Editing a nanobody against a Fulvivirga rhodanese-like protein

The nanobody covered a patch of helices and neighboring loops on a rhodanese-like domain-containing protein from Fulvivirga, a surface that mixed methionines and other nonpolar side chains with acidic and basic ones. All structures and binding outcomes here were computed, and none came from an experiment.

Target sequence: MNSREFVELYNSTPFAILLDVRTEKEFKLEALKGALNIPSTQLDELKKLDKSKSYFIHCRMGGRSAMVSMIMAQEGFSHIYNLNEEFSKLQAQSIDGDLRARKAS

Starting nanobody sequence: QVQLQESGGGLVQAGGSLRLSCAASGSISSDYDSTWYRQAPGKQREWVATMLSNGSAYYASSVEGRFTLSRDNAKNTVYLQMNSLKPEDTAVYYCNLMDEDDGYWGQGTQVTVSS

Folding the sequences together gives this model.
Amino acid sequence: MNSREFVELYNSTPFAILLDVRTEKEFKLEALKGALNIPSTQLDELKKLDKSKSYFIHCRMGGRSAMVSMIMAQEGFSHIYNLNEEFSKLQAQSIDGDLRARKAS
Amino acid sequence: QVQLQESGGGLVQAGGSLRLSCAASGSISSDYDSTWYRQAPGKQREWVATMLSNGSAYYASSVEGRFTLSRDNAKNTVYLQMNSLKPEDTAVYYCNLMDEDDGYWGQGTQVTVSS
Repeated sequence: MNSREFVELYNSTPFAILLDVRTEKEFKLEALKGALNIPSTQLDELKKLDKSKSYFIHCRMGGRSAMVSMIMAQEGFSHIYNLNEEFSKLQAQSIDGDLRARKAS
Repeated sequence: QVQLQESGGGLVQAGGSLRLSCAASGSISSDYDSTWYRQAPGKQREWVATMLSNGSAYYASSVEGRFTLSRDNAKNTVYLQMNSLKPEDTAVYYCNLMDEDDGYWGQGTQVTVSS
């Protein structure tokens, strides 16, 4: 999904988890507020997550998050949503890094 | 520019073995993740196995214990050893290499397991 669809669904989904699968270094340099960082290189940690929750997954350009999304969905995660756009377009949907900030409709 | 060449597919009887190869040519760093996917006719593509750049390997539940990844960094080649093959393993197998977010795909190799 694109960044607009992703943010709209994220903000309408109760208890949604924003999952950033970029490296720890990328995450420390800049990240969205409230994002959980589990790098795509830590598949063991990703498989331990609560499979019943809703995960909104992004990386830098969409490649890593697409791989993680497919693995998690196949391993029994019920609610997986992948951003198929670059991180900069997702950031542009935020106010000060906060996707929860409401915009006038 | 990275080019992938997949090989090792074919027809095998149930219980048999095949080894798939995914050879990369061109300029690729040693820090790539490698993933095998498969797709049977009329089905969605499914994840089979991933070997991360640190050498850790992960397998789909349906193939764990039967399939093994290995890597030969000198040849820039990843192998998928498939043992105890079942008719349900019949699919086109695709190799994907990912260097950060730069992904490269092979053309696929057919695996057919007869009962």

Each variant was built on the best design so far, called the parent, and compared with it. Edits were carried forward only when a variant became the new parent.

M98F, in the binder's CDR3, was predicted to leave binding about the same. The methionine had rested against target G63 and R64, both in a helix. The phenylalanine variant could not be placed with confidence, so it was unclear whether the ring took over those contacts, and M98 stayed.

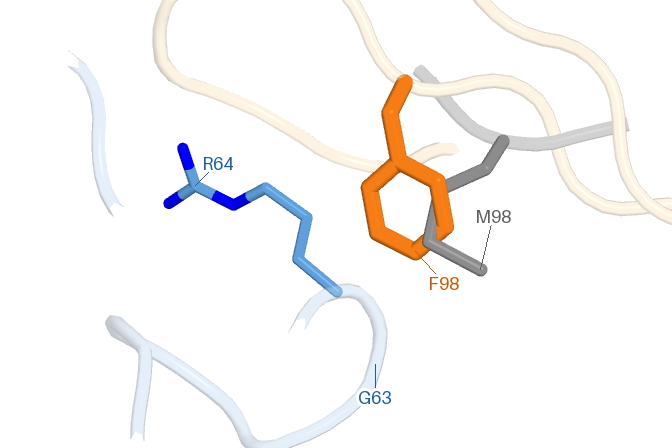
Binder edit M98F near target G63 and R64, with the old side chain in gray, the new one in orange and target residues in blue. Only one of the repeated predictions is pictured each time, with dashes for its possible hydrogen bonds; the discussion ignores those that don't recur across predictions.

D101L, also in CDR3, made no appreciable difference to computed binding. In the starting design the aspartate only grazed target R60, M61 and R64, so there may have been little to lose. The variant had no reliable pose and was not kept.

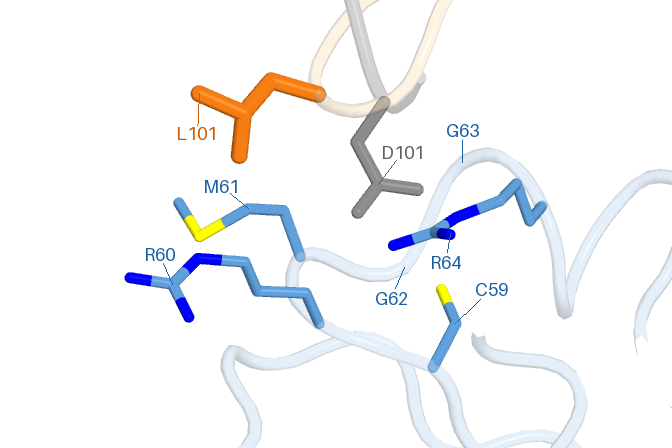
D101L laid onto the parent's pose, beside the target stretch from C59 to R64.

With A57T in CDR2, the nanobody was predicted to bind more tightly. Neither alanine nor threonine made steady contact with the target, so the contacts did not explain the gain. A beta-branched residue might have steadied the local backbone, but that is a guess. This variant became the parent.

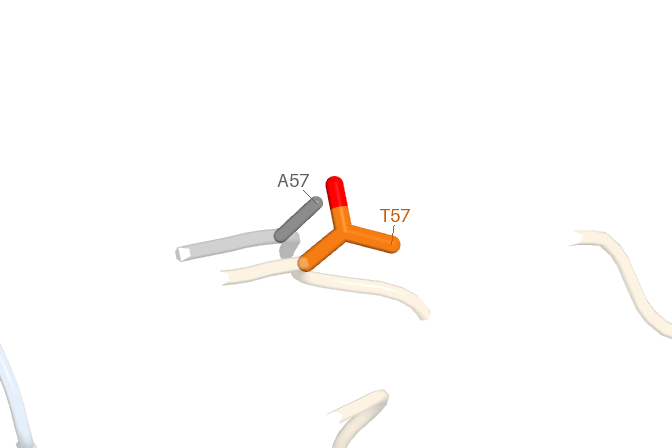
A57T on the binder, with no target residue close enough to be drawn.

D101I was computed to be unfavorable. In the new parent, binder D101 lay against target R60 and M61 and formed a salt bridge with R60, despite the like charge of target E26 nearby. Isoleucine cannot pair with an arginine, which probably mattered now that there was a bridge to lose, although the variant's placement was uncertain.

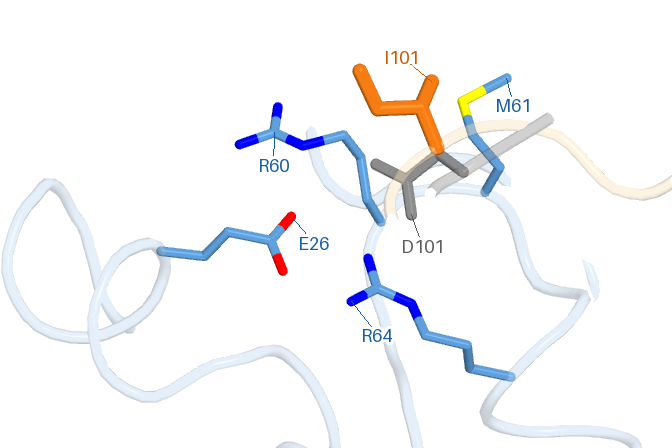
D101I superimposed on the parent's pose, with target E26, R60, M61 and R64.

The CDR2 edit T50E was predicted to impair binding severely. The threonine had lightly touched target L43, M67 and I71, all nonpolar helix residues. No dependable pose emerged for the glutamate variant, but a longer, charged side chain would plausibly be costly to bury against such a patch.

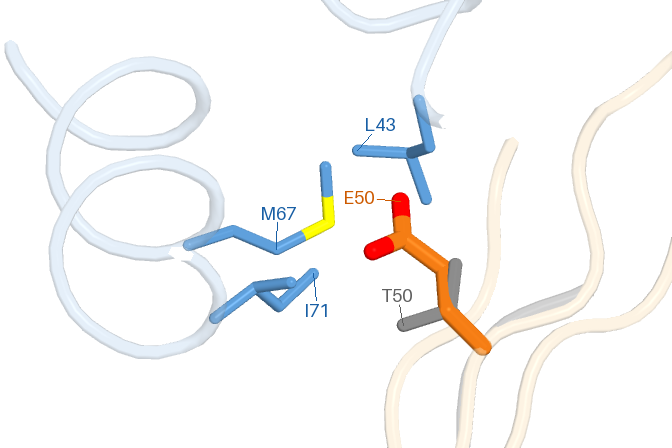
T50E laid onto the parent's pose, facing target L43, M67 and I71.

A variant combining Y58A and D101W was predicted to bind more weakly. Binder Y58, in CDR2, had leaned on target L43 and D44, and alanine removed its ring, while tryptophan removed the charge that paired with target R60. Either loss could have been responsible, and the variant gave no trustworthy pose.

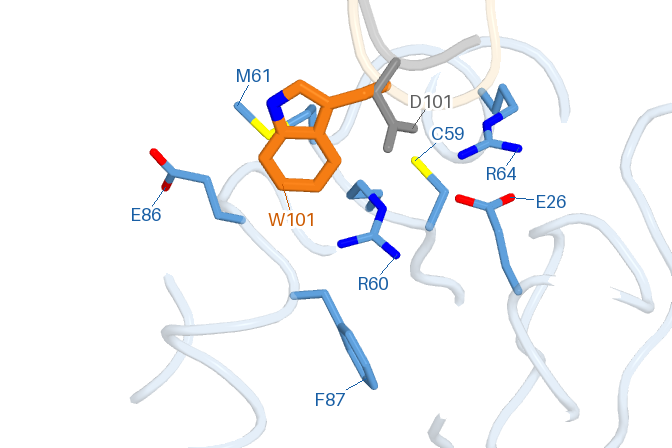
D101W on the parent's pose, with target residues including E26, R60, M61, R64 and F87.

E100D, in CDR3, left predicted binding essentially unchanged. The glutamate had only brushed target R64, whereas the shorter aspartate formed salt bridges with R60 and R64 and came close to target E26. Meanwhile binder D101 lost both its R60 bridge and its proximity to E26, and gained hydrogen bonds to the backbone of target R60, M61 and R64. The neighboring acids appeared to trade duties for no net gain, and the parent kept E100.

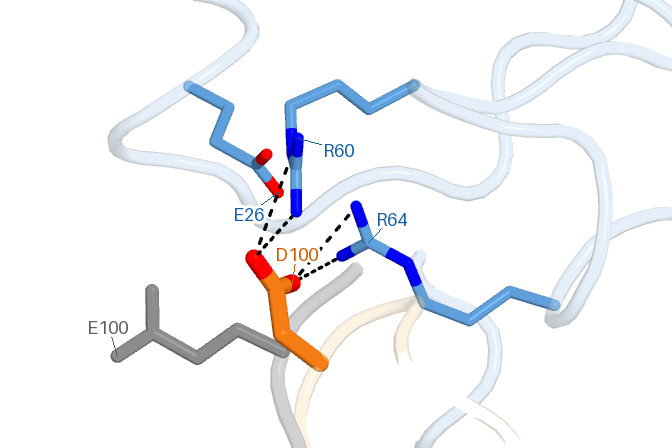
E100D with target E26, R60 and R64.

Together, N54D and M98E were computed to be roughly neutral. Binder position 54, in CDR2, had no steady target contact before or after. The nanobody adopted a different pose, in which E98 lay against target R60 and M61 and formed a salt bridge with R64, but also sat near E26. The new attraction may have been offset by that repulsion and the loss of the methionine's packing. Neither edit was kept.

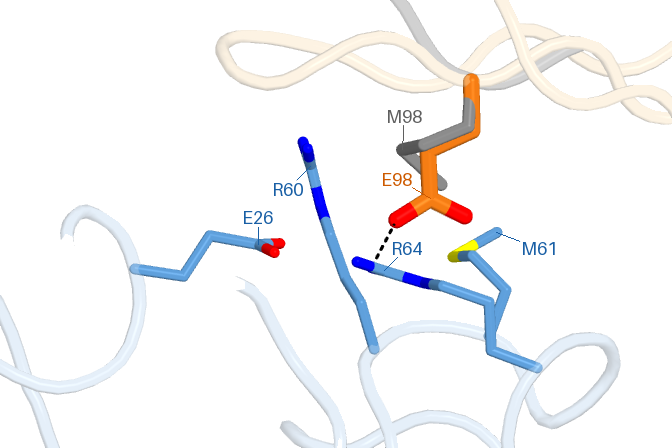
M98E with the parent laid onto the new pose, showing target E26, R60, M61 and R64.

D101S was predicted to impair binding. Serine made no lasting contact with the target, giving up the R60 salt bridge and the packing against R60 and M61. Elsewhere, binder T50 gained contact with target M67, while binder Y58 lost its packing on target D44. Relief from the like charge of E26 apparently did not cover these losses.

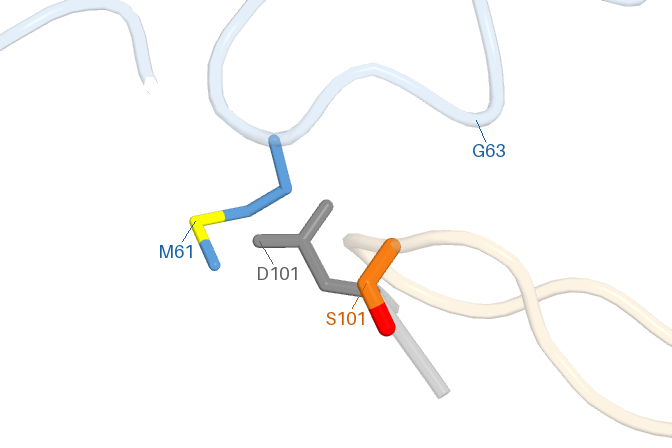
D101S with the parent laid onto the new pose, near target M61 and G63.

Reversing the charge with D101K gave a variant predicted to bind more weakly. Lysine could in principle pair with target E26, but it would also bring a positive charge toward R60 and R64 in place of a salt bridge. The outcome suggested that the arginines mattered more, though there was no firm pose to confirm it.

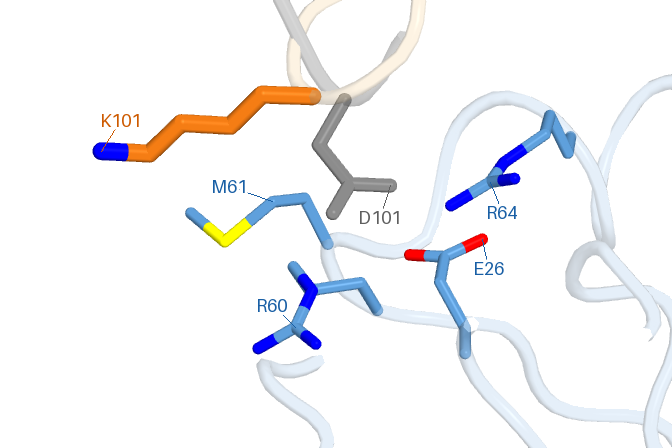
D101K overlaid on the parent's pose, among target E26, R60, M61 and R64.

The pair D33N and T50Y was computed to be unfavorable. Binder D33, in CDR1, had skimmed the target loop residues S40 and T41, and T50 had sat lightly against L43, M67 and I71. One edit removed a charge and the other added a large ring. With both made at once and the pose uncertain, their effects could not be separated.

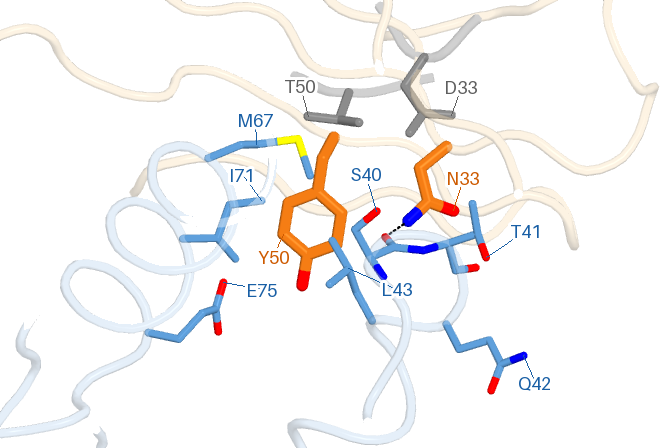
T50Y and D33N, with target residues including S40, T41, L43, M67 and I71.

Y58T with D101T was predicted to weaken binding. Threonine offered neither the broad ring that had covered target L43 and D44 nor the carboxylate that had paired with R60. Contacts from both CDR2 and CDR3 may therefore have suffered, but the variant could not be positioned reliably.

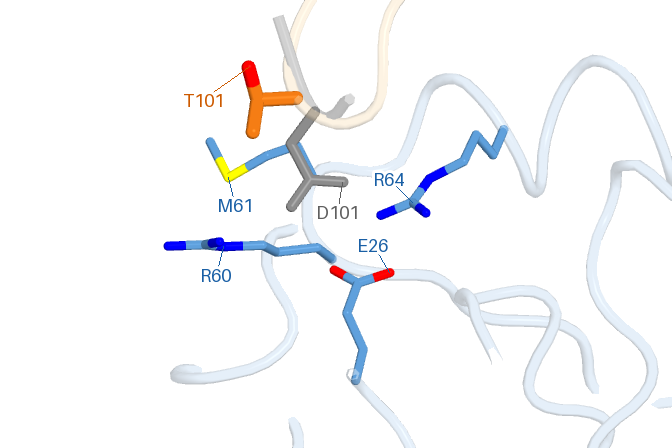
D101T beside target E26, R60, M61 and R64.

M98L was predicted to improve binding. Leucine preserved the methionine's contacts with target G63 and R64 and added one with M67. Binder L52 also gained packing on target L43, while the framework residue W47 lost its packing on target M70. Since phenylalanine had brought no gain here, nor had glutamate alongside N54D, a compact, branched nonpolar side chain seemed to fit this helix particularly well. The variant became the parent, now carrying A57T and M98L.

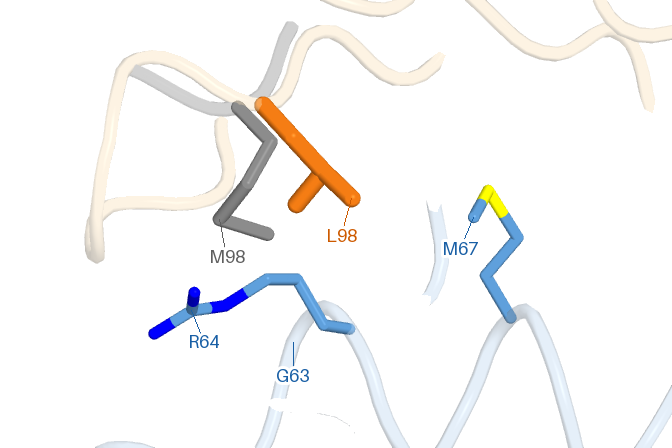
M98L with target G63, R64 and M67.

The CDR2 edit S56K was computed to be favorable. Serine had made no steady target contact, but the longer, positively charged lysine reached target D44 and formed a salt bridge. In CDR3, binder E100 gained a backbone hydrogen bond to target R64, and D101 lost its packing on target M61. The new charge pair was the likeliest source of the gain, and S56K joined the parent.

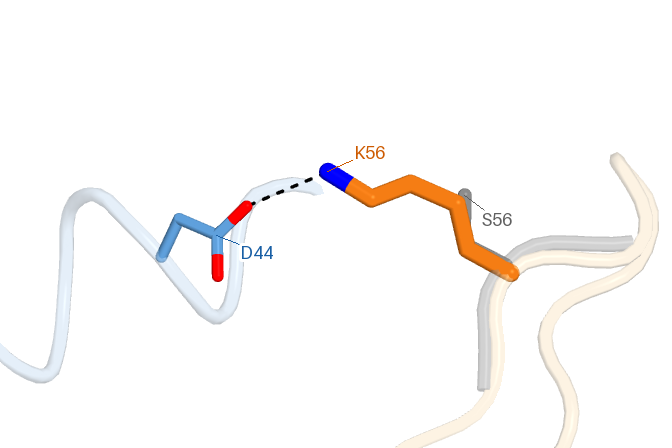
S56K and target D44.

T50Y on its own was predicted to bind far more weakly than this parent. Tyrosine packed against target L43 and M67, which threonine had scarcely touched, but binder Y58 lost both a hydrogen bond and its packing with target D44. The added bulk may have pushed that neighboring part of the interface out of register. Closer contact at an edited position can come at a larger cost next door.

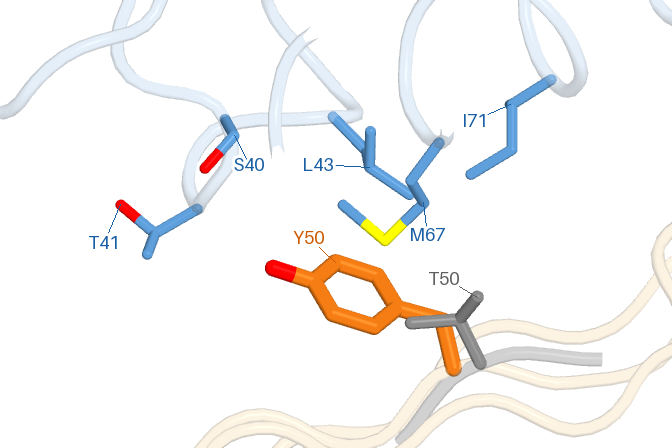
T50Y among target S40, T41, L43, M67 and I71.

E100V was computed to be strongly unfavorable. In this parent the glutamate lay against target T23 and R64 and made a backbone hydrogen bond to R64, whereas valine kept only a glancing contact with R64. The pose shifted, costing binder Y58 its hydrogen bond to target D44 and binder L98 its packing on target M67. Given that aspartate had been tolerated earlier, an acidic residue here probably helped seat the loop beside the arginines.

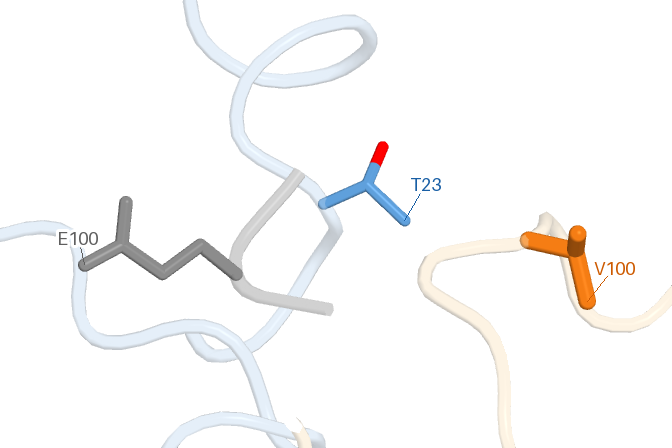
E100V with the parent laid onto the new pose, near target T23.

With N54S and G103S together, the nanobody was predicted to bind more tightly. Binder position 54 still had no steady target contact, and S103, in CDR3, just brushed target G63, where glycine had made no lasting contact. So small a change in contacts did not explain the result, and neither edit could be credited alone. Both were carried into the parent.

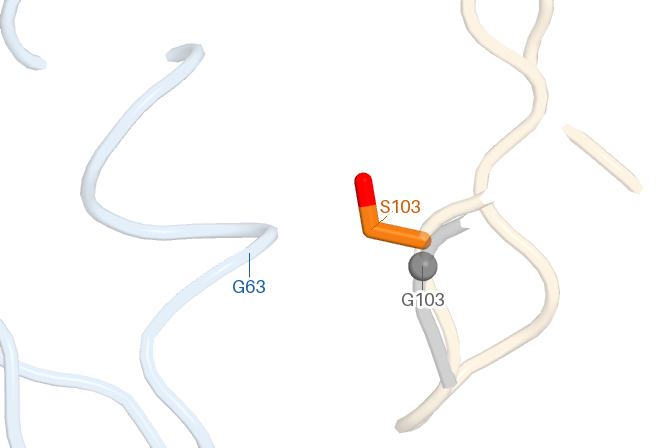
G103S next to target G63.

D101V was predicted to impair binding greatly. By now the aspartate formed salt bridges with both target R60 and R64 and packed against R60 and M61. Valine had no charge to offer and made only marginal contact with R60 and M61. The penalty may have been so large because D101 was more fully engaged than in earlier parents.

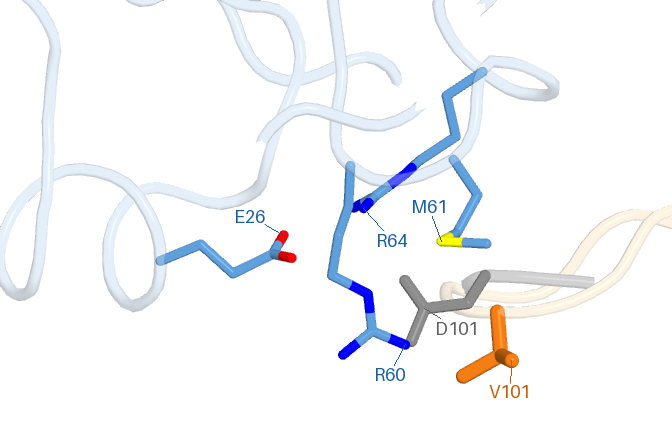
D101V with target E26, R60, M61 and R64.

The variant with T50R and Y58R was predicted to bind much more weakly. No convincing pose was found for it. Judging from the parent, binder R50 would bring a long, charged side chain to target L43, M67 and I71. Binder R58 would give up the ring on L43 and, although it might pair with D44, would also lie near target K47. Either edit could have done the damage.

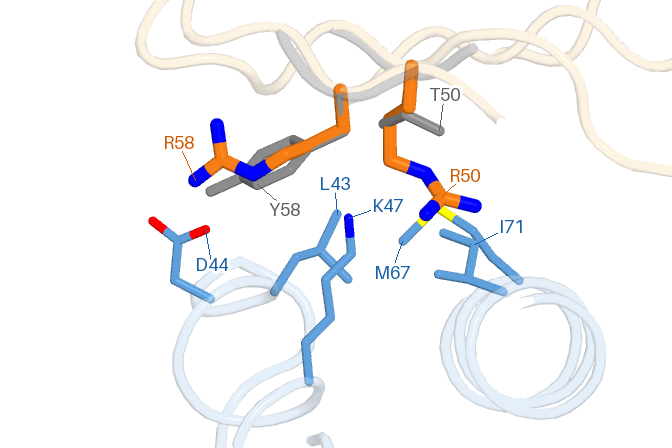
Y58R and T50R laid onto the parent's pose, with target L43, D44, K47, M67 and I71.

The best design overall carried N54S, S56K, A57T, M98L and G103S. It was predicted to bind far more tightly than the starting nanobody, with moderate confidence in its modelled interface.

Final nanobody sequence: QVQLQESGGGLVQAGGSLRLSCAASGSISSDYDSTWYRQAPGKQREWVATMLSSGKTYYASSVEGRFTLSRDNAKNTVYLQMNSLKPEDTAVYYCNLLDEDDSYWGQGTQVTVSS

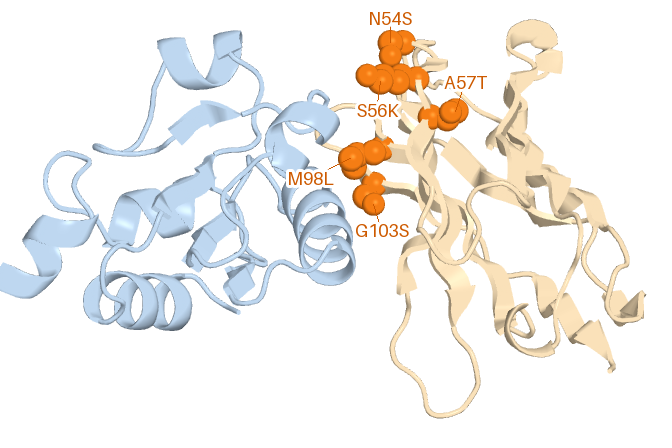
The whole final complex, with the target in pale blue, the binder in pale orange and the side chains that differ from the start as orange spheres.

For this target, the predictions favored an acidic CDR3 facing R60 and R64, even with target E26 nearby. Binder D101 was the clearest case: leucine was tolerated while the position was hardly engaged, but once the salt bridge had formed, every variant that replaced the aspartate fared worse. Binder position 100 accepted either acid but not valine, and position 98 did best with leucine against target G63, R64 and M67.

In CDR2, the predictions favored a lysine at 56 to pair with target D44 and a small threonine at 50 beside the nonpolar patch. Binder Y58 covered target L43 and D44 and looked worth keeping, although it was only ever replaced alongside another edit. Binder T57 and the S54 and S103 pair helped for reasons the contacts left open. The remaining contacts came from binder residues that were never edited: L52 on target T41, framework Y37 and R45 on target M70, and W47 on target I71 and Q74, with a backbone hydrogen bond to Q74. By these predictions, the things to avoid were bulky or charged side chains at binder position 50 and the loss of the acid at 100 or 101.